Side-chain changes in a nanobody designed against an archaeal nuclease domain

The target is the Phage-Barnase-EndoU-ColicinE5/D-RelE like nuclease 2 domain-containing protein of a Candidatus Bathyarchaeota archaeon.

Target sequence: MEGCDEFTVSDNVVKHVFKRHRDWVNMIGLRSVEDVKTFMMDVLKRPDEVYRDNFNGNIRYFLRRISDDYWLCVITVGSEARTAYLINQKKYSRYRVARWL

Starting nanobody, numbered sequentially along the chain: QVQLQESGGGLVQPGGSLRLSCAASGRISGNYLMSWFRQAPGKEREFVATALGSGDRAFYADSVQGRFTVSRDNAKNTVYLQMNSLKPEDTAVYYCAIVDIGPDLSYEKYWGQGTQVTVSS

Backbone model:
């Protein structure tokens, strides 16, 4: 617990997620900044898969599978979360080929 | 149309355990999330746990991490919440929810009626 990777999920990032990627937040039923931070931090600390961007090595994609066909993806630059959104199977397959190492 | 029925609530002493069940009936696609929420008197409904996929993957609120375990039985369309080391702060009406995910991330959300959990000395 202590001494693990220190990730940051700021209030501004959570507001961005509420504004731009509201579908997964509403789907799960989260209504507070704290709950969204908890979900995003859980993905960062316990991902199913982690990929590095093939163009910018400081960018990482942390994936947590939420259903048979969907992953919640949290994107970081360094240790700072920048966004979170859902990836369906089609987008996952495209990213595996075209975006991830 | 999906109907949800919660059961297993009750009165328990601090440190005790309860197991909640939520059975779903009706039409559900194969692509859905099953979750638990709770609402204490005078507070807003809060997230507790979500059971993911066909395995034992889950998300938990920080307040219940390590004490509660969610699981699902896809053959029975049933989600369970094992609540251990219960505290007075866990007193609430617990609601089951299903999010039935359609194409293009459309979805339908269904709620149960709730089951009361009371943790008191």
């Amino acid at each position: 617990m202590e001494g693990c990777d220190e990730f940051t999920v700021s209030d501004n990032v959570v507001k961005h997620v509420f504004k731009r990627h509201r579908d997964w937040v509403n789907m799960i039923g989260l209504r507070s900044v704290e709950d969204v931070k908890t979900f995003m931090m859980d993905v960062l600390k316990r991902p199913d898969e982690v990929y590095r961007d093939n163009f910018n090595g400081n960018i990482r994609y942390f994936l947590r599978r939420i259903s048979d066909d969907y992953w919640l993806c949290v994107i970081t630059v360094g240790s700072e979360a920048r966004t979170a959104y859902l990836i369906n199977q089609k987008k996952y397959s495209r990213y595996r080929v075209a975006r991830w190492l | 149309q999906v109907q949800l029925q919660e059961s297993g609530g009750g009165l328990v002493q601090p440190g005790g355990s309860l197991r909640l069940s939520c059975a779903a009936s009706g039409r559900i696609s194969g692509n859905y999330l099953m979750s638990w929420f709770r609402q204490a008197p005078g507070k807003e409904r809060e997230f507790v746990a979500t059971a993911l996929g066909s395995g034992d993957r889950a998300f938990y609120a920080d307040s219940v991490q390590g004490r509660f375990t969610v699981s699902r039985d896809n053959a029975k369309n049933t989600v369970y919440l094992q609540m251990n080391s219960l505290k007075p702060e866990d007193t609430a009406v617990y609601y089951c929810a299903i999010v039935d995910i359609g194409p293009d991330l459309s979805y339908e959300k269904y709620w149960g009626q709730g089951t009361q959990v009371t943790v008191s000395s």

All structures are models, and every statement about binding rests on a computed assessment of the interface, not on a measurement.

The first candidate carries Gly30Arg in the nanobody's CDR1, and its predicted affinity is much higher. The starting design has no reliable binding pose, whereas this one docks with Arg30 resting against target Asp68 and forming salt bridges to Asp68 and Asp69. A long, positively charged side chain plausibly anchors the nanobody on this acidic loop. The candidate becomes the parent sequence, on which further changes are made.

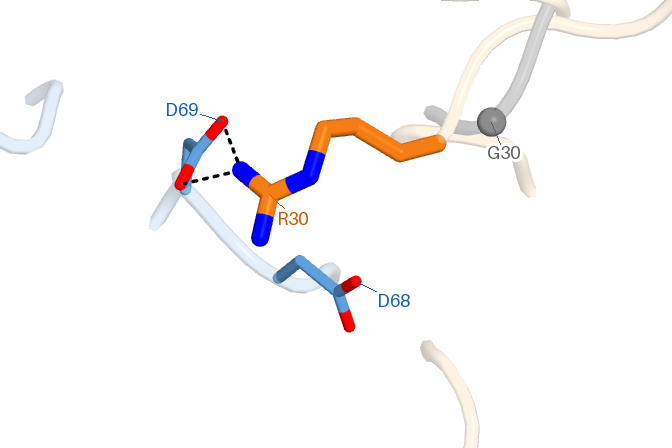
Gly30Arg beside target Asp68 and Asp69, with the old side chain in gray, the new one in orange and target residues in blue. Here and below, any dashes link polar atoms that lie close in one sampled model; the text counts only contacts that most of the models share.

With Arg30Asn at the same position, the nanobody is predicted to bind far more weakly, and the model no longer places it with confidence. Asparagine is polar but short and uncharged, so it cannot reproduce the salt bridges to target Asp68 and Asp69. The parent sequence keeps Arg30.

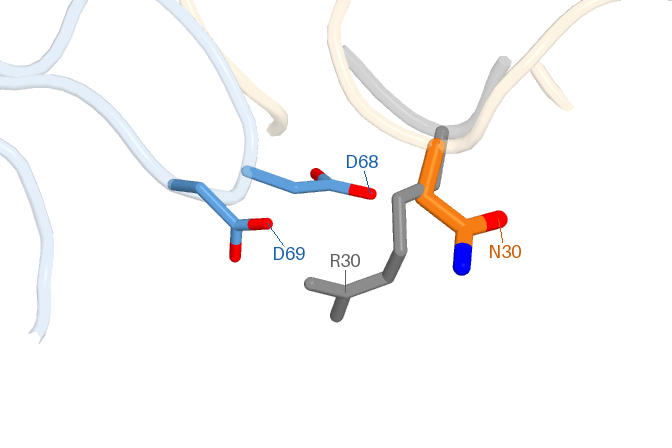
Arg30Asn with target Asp68 and Asp69.

Tyr107Phe, in CDR3, leaves predicted affinity essentially unchanged. The tyrosine lies against target Met27, and phenylalanine keeps that contact while also touching Asn26, although binder Arg30 loses its packing against target Asp68. The hydroxyl group thus appears dispensable. The change is not retained.

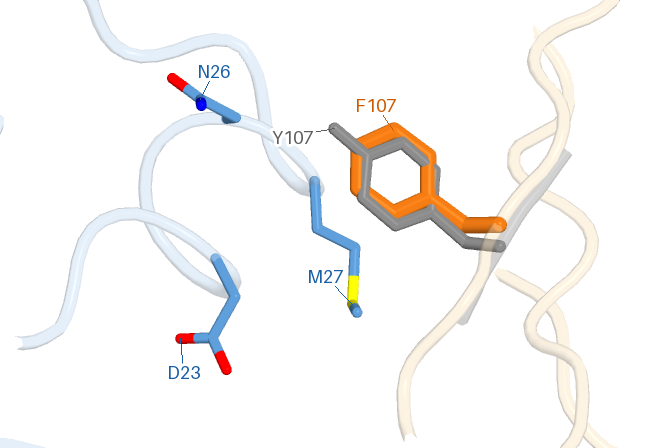
Tyr107Phe with target Asp23, Asn26 and Met27.

For Leu105Arg, also in CDR3, the predicted effect is neutral. Arginine preserves the leucine's packing against target Tyr70 and Leu86, and adds a salt bridge to Asp23 and a hydrogen bond from its backbone to Tyr70. However, binder Arg30 and Asn31 lose their packing against target Asp68 and Tyr70, respectively, which may offset these gains. Leu105 stays.

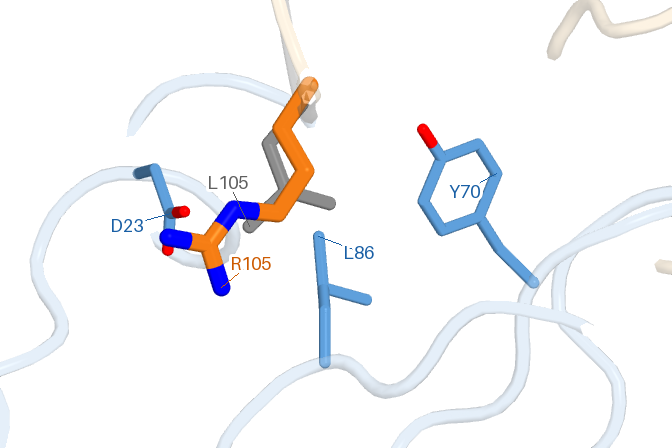
Leu105Arg with target Asp23, Tyr70 and Leu86.

The Tyr107Val candidate has a much lower predicted affinity and lacks a dependable pose. Since phenylalanine is tolerated here, the likely requirement is a large aromatic ring against target Met27, which a short, branched side chain cannot imitate despite being hydrophobic. The parent sequence is unchanged.

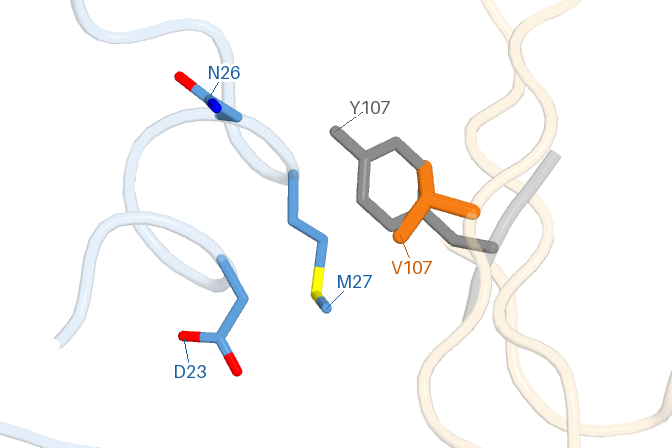
Tyr107Val with target Asp23, Asn26 and Met27.

Asn31Met, in CDR1, has a strongly negative predicted effect and is discarded. In the parent sequence, Asn31 nestles against target Ser67, Asp69 and Tyr70, hydrogen bonding to Ser67 and Asp69 and to the backbone of Asp68 and Asp69. Methionine has no amide to sustain this network, which probably explains why no convincing pose remains.

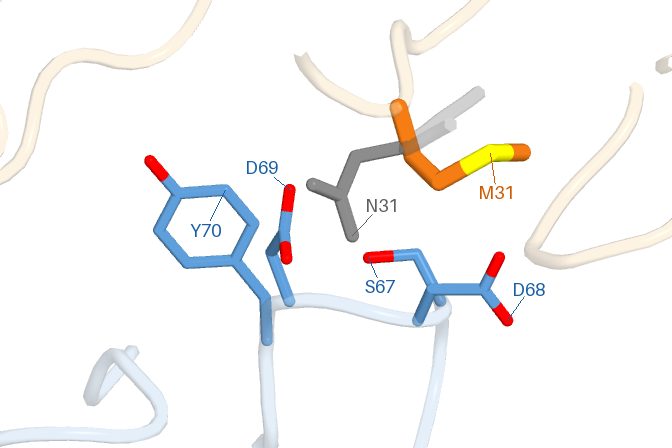
Asn31Met with target Ser67, Asp68, Asp69 and Tyr70.

Predicted affinity for the CDR2 change Leu52Phe is higher. Leucine contacts target Arg64 and Ile66, and the larger ring retains both while reaching Phe39, suggesting that it fills a largely nonpolar site more completely. Binder Arg57 also gains a hydrogen bond to the backbone of target Pro47. This candidate becomes the parent sequence.

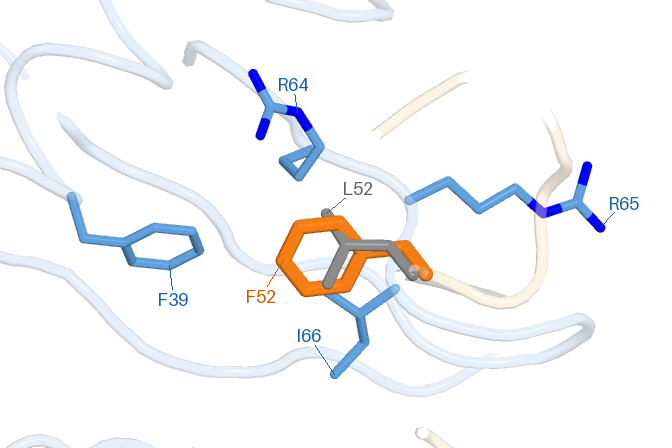
Leu52Phe with target Phe39, Arg64, Arg65 and Ile66.

A candidate with Leu33Phe, in CDR1, is predicted to bind more tightly. The leucine sits against target Met27 and Ile66, whereas phenylalanine lies against Met27 and Ile28. Binder Phe52 now reaches target Ile28 as well, so the two rings appear to cover the hydrophobic surface together. Phe33 is carried forward.

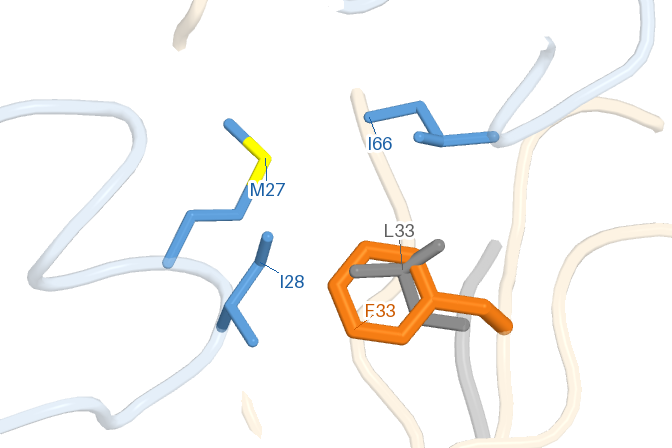
Leu33Phe with target Met27, Ile28 and Ile66.

Combining Arg30Tyr, Asn31Thr, Thr50Glu and Tyr107Gln gives a much lower predicted affinity and no trustworthy pose. The set removes the salt bridge from Arg30 to target Asp69, the amide of Asn31 and the ring against target Met27, and it puts a charge where Thr50 grazes target Ile28. Any of these could be harmful, and their effects cannot be separated. None is kept.

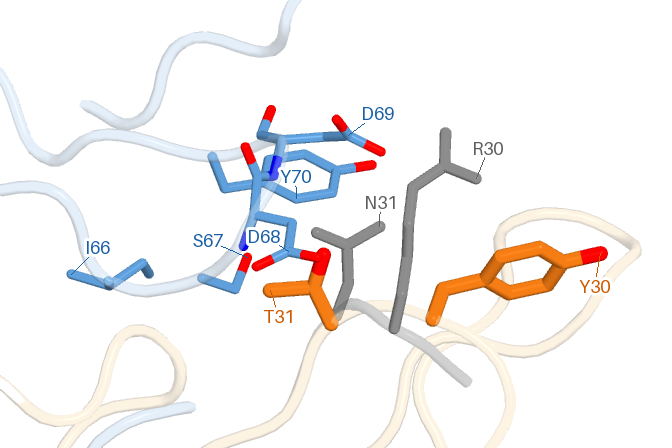
Asn31Thr and Arg30Tyr with target Ile66, Ser67, Asp68, Asp69 and Tyr70.

Tyr32Phe, in CDR1, makes no appreciable difference to predicted binding. Either ring makes only marginal contact with target Ile66 and Ser67, so the hydroxyl seems to have little role at the interface. The parent sequence retains Tyr32.

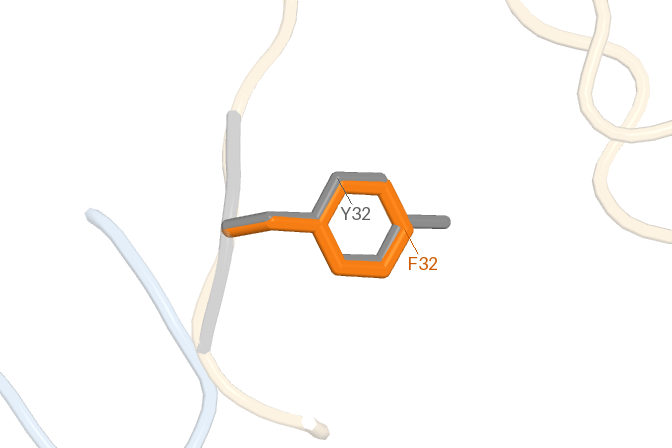
Close-up of Tyr32Phe, with no target residue near enough to be drawn.

With Asn31Phe, predicted affinity is far lower. The ring still rests against target Asp68 and Asp69, but the asparagine's hydrogen bonds are gone, along with its packing against Ser67 and Tyr70. Taken with the methionine result, this suggests that nonpolar bulk cannot replace a compact hydrogen-bonding group in this loop. Asn31 remains.

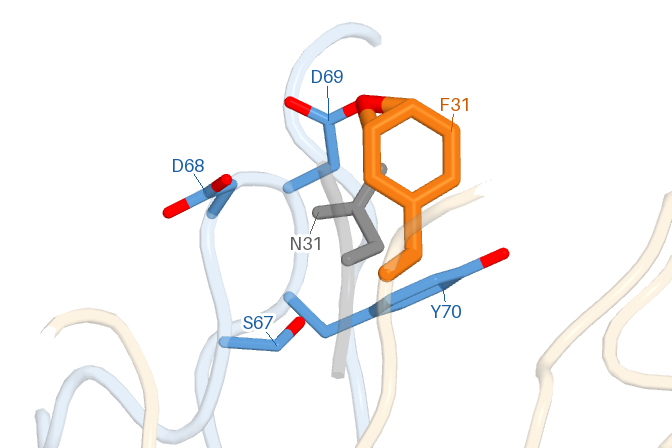
Asn31Phe with target Ser67, Asp68, Asp69 and Tyr70.

The predicted effect of Asp56Gly, in CDR2, is positive. The aspartate has no consistent target contact and glycine only brushes Asp48, Arg64 and Arg65, but the neighbouring binder residues rearrange. Ser54 gains packing against target Arg65 and a hydrogen bond to the Asp68 backbone. Arg57 trades its salt bridge to target Asp48 and its bond to the Pro47 backbone for a hydrogen bond from its own backbone to Asp48. Added flexibility, or removal of a negative charge near Asp48, may let the loop settle better. Gly56 enters the parent sequence.

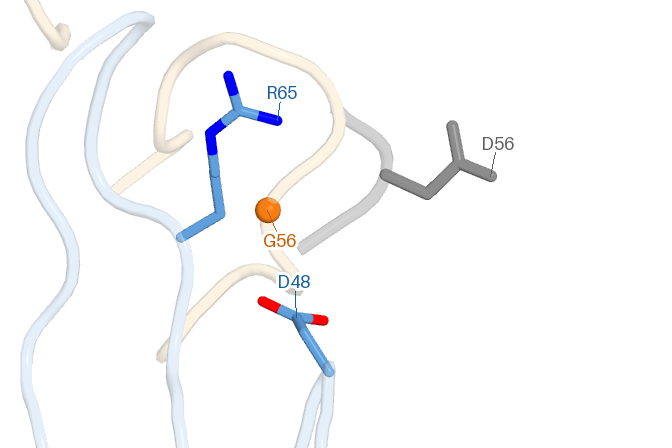
Asp56Gly with target Asp48 and Arg65.

A candidate bearing Arg30Leu, Gly55Ser, Phe59Asn and Ile101Leu is predicted to bind much more weakly, and its placement is uncertain. It gives up the Arg30 salt bridge to target Asp69 and the Phe59 ring that lies on target Thr38, Phe39 and Asp42. It also reshapes the side chain touching target Met27 and Tyr70 and enlarges a glycine near Asp48. Loss of Arg30 fits earlier results but is not isolated here. The set is dropped.

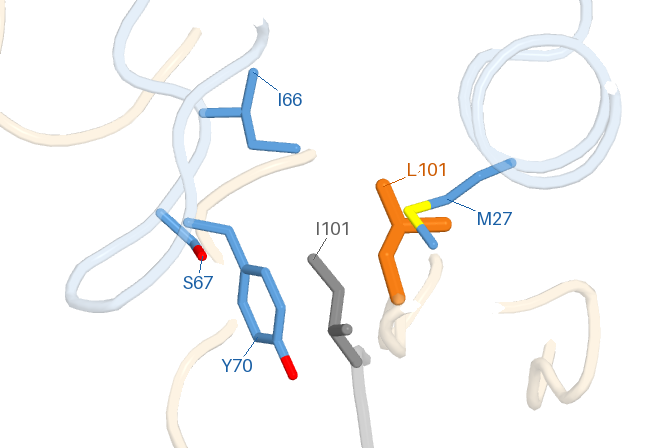
Ile101Leu with target Met27, Ile66, Ser67 and Tyr70.

Together, Phe33Met, Thr50Ser, Gly102Arg and Asp104Ser have a large negative predicted effect, leaving no well-defined pose. Phe33 covers target Met27 and Ile28, whereas Thr50 only skims target Ile28, and Gly102 and Asp104 only skim target Tyr70. Losing the ring could matter, as could crowding by the new arginine, but neither is tested alone. The parent sequence stands.

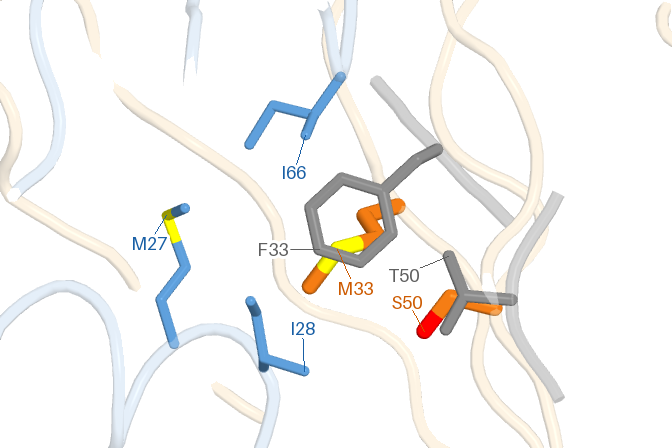
Phe33Met and Thr50Ser with target Met27, Ile28 and Ile66.

Predicted affinity with Lys109Arg, in CDR3, is about the same. Both side chains hydrogen bond to the backbone of target Asn26 and Met27, so either long, basic donor appears to serve. The change is not adopted at this step.

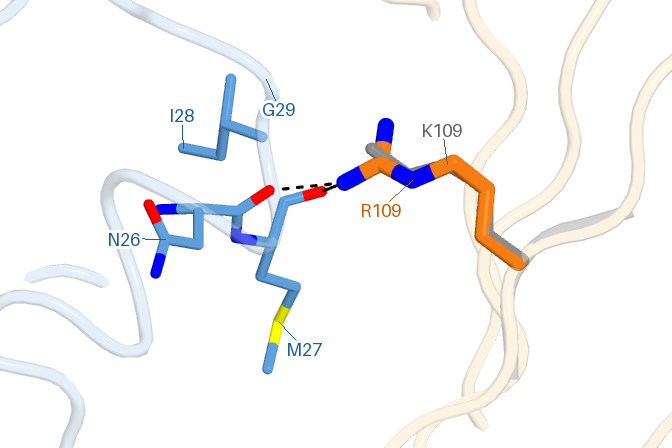
Lys109Arg with target Asn26, Met27, Ile28 and Gly29.

For the combination of Asn31Leu, Tyr32Arg, Gly53Pro and Arg57Thr, predicted affinity is much lower and the pose is unresolved. Leucine removes the Asn31 hydrogen bonds, and arginine adds charge at peripheral position 32. Proline restricts the chain and lacks an amide hydrogen where Gly53 pairs backbone to backbone with target Ile66. Threonine shortens a side chain that lies along target Arg46 and Arg64. No single cause can be assigned, and all four changes are rejected.

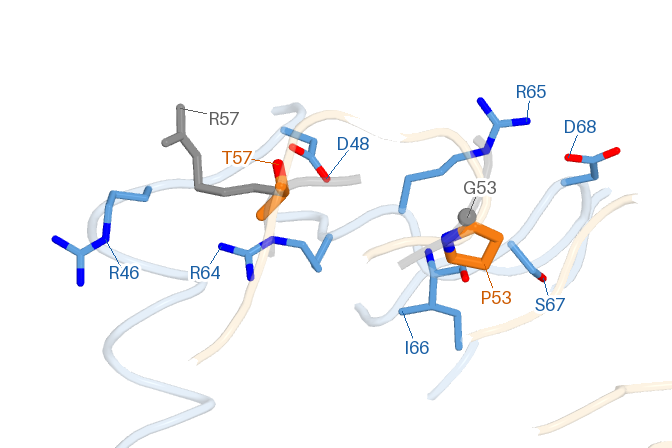
Arg57Thr and Gly53Pro with target Arg46, Asp48, Arg64, Ile66 and Asp68.

The Phe52His candidate is predicted to bind far more weakly, with no credible docking. Phe52 sits among target Ile28, Phe39, Arg64 and Ile66. Leucine supports a pose here while the polar histidine ring does not, so hydrophobicity probably matters more than aromaticity alone. Phe52 is retained.

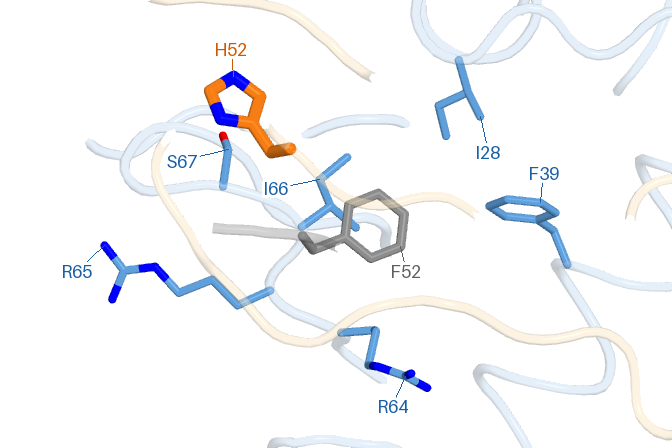
Phe52His with target Ile28, Phe39, Arg64 and Ile66.

Ser54Gly, in CDR2, has a negligible predicted effect. Serine contacts target Arg65 and hydrogen bonds to Asp68 and its backbone, while glycine makes only glancing contact with Arg65, Ser67 and Asp68. The contacts do not explain why this loss costs so little. The parent sequence stays as it is.

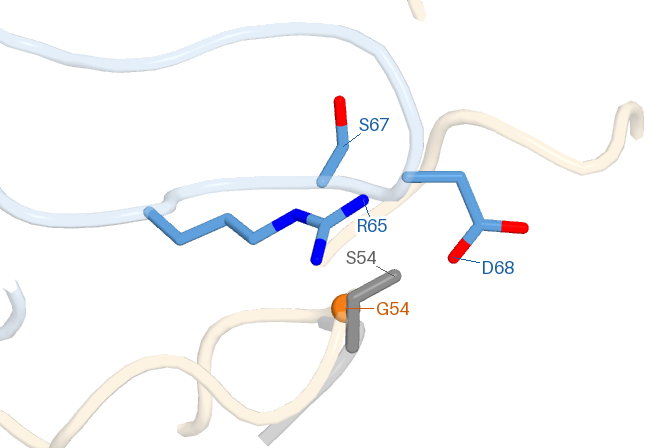
Ser54Gly with target Arg65, Ser67 and Asp68.

With Ser54Gly, Ala58Pro, Leu105Gly and Lys109Arg together, the nanobody is predicted to bind more tightly. Gly54 and Arg109 make the same contacts as when introduced singly, and each was neutral then. Pro58, like the alanine, scarcely meets target Asp42 and Arg64, although it may stiffen CDR2. Gly105 gives up packing against target Tyr70 and Leu86, but its backbone and that of binder Pro103 now hydrogen bond to Tyr70. The gain may come from position 58, position 105 or the combination. All four changes are kept.

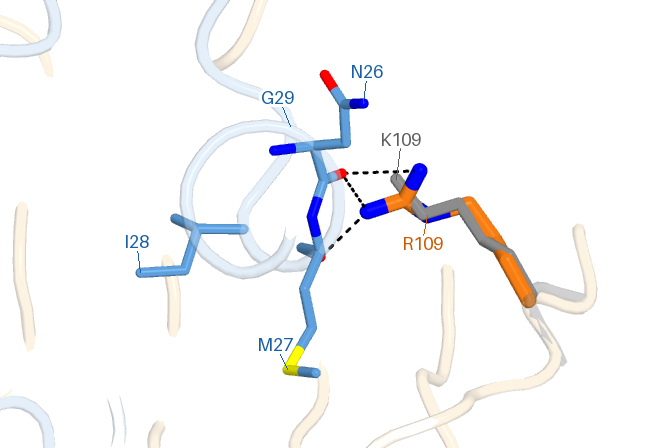
Lys109Arg, one of the four changes, with target Asn26, Met27, Ile28 and Gly29.

This candidate is the best overall, with a confidently modelled interface and a much higher predicted affinity than the starting nanobody.

Final sequence: QVQLQESGGGLVQPGGSLRLSCAASGRISRNYFMSWFRQAPGKEREFVATAFGGGGRPFYADSVQGRFTVSRDNAKNTVYLQMNSLKPEDTAVYYCAIVDIGPDGSYERYWGQGTQVTVSS

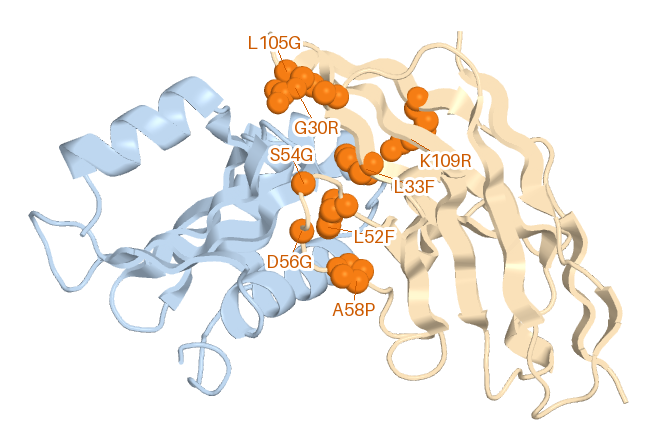
The final complex, with the target in pale blue, the nanobody in pale orange and side chains that differ from the start as orange spheres.

At the target's Ser67 to Asp69 segment, the predictions favor a long, positive side chain at binder position 30 and a compact hydrogen-bonding amide at 31, supplied by arginine and asparagine. On the hydrophobic surface formed by target Met27, Ile28, Phe39 and Ile66, they favor phenylalanine over leucine at binder positions 33 and 52, with tyrosine or phenylalanine at 107. Lysine and arginine serve equally at 109, and glycine is preferred to aspartate at 56.

Other modelled contacts are not tested individually. The binder's Gly53 backbone pairs with target Ile66, its CDR3 backbone bonds to target Tyr70, and Arg57, Phe59 and Ile101 provide further packing. In the framework, Phe37, Glu44, Phe47 and Asp62 meet target Gly29, Arg31, Leu30 and Thr38, respectively.

The predictions disfavor a short, uncharged residue at binder position 30, a bulky nonpolar one at 31, a polar ring at 52 and a small aliphatic side chain at 107. They also caution against judging a change by its own contacts, since a new salt bridge at 105 brings no predicted gain and the loss of side-chain hydrogen bonds at 54 brings no evident penalty.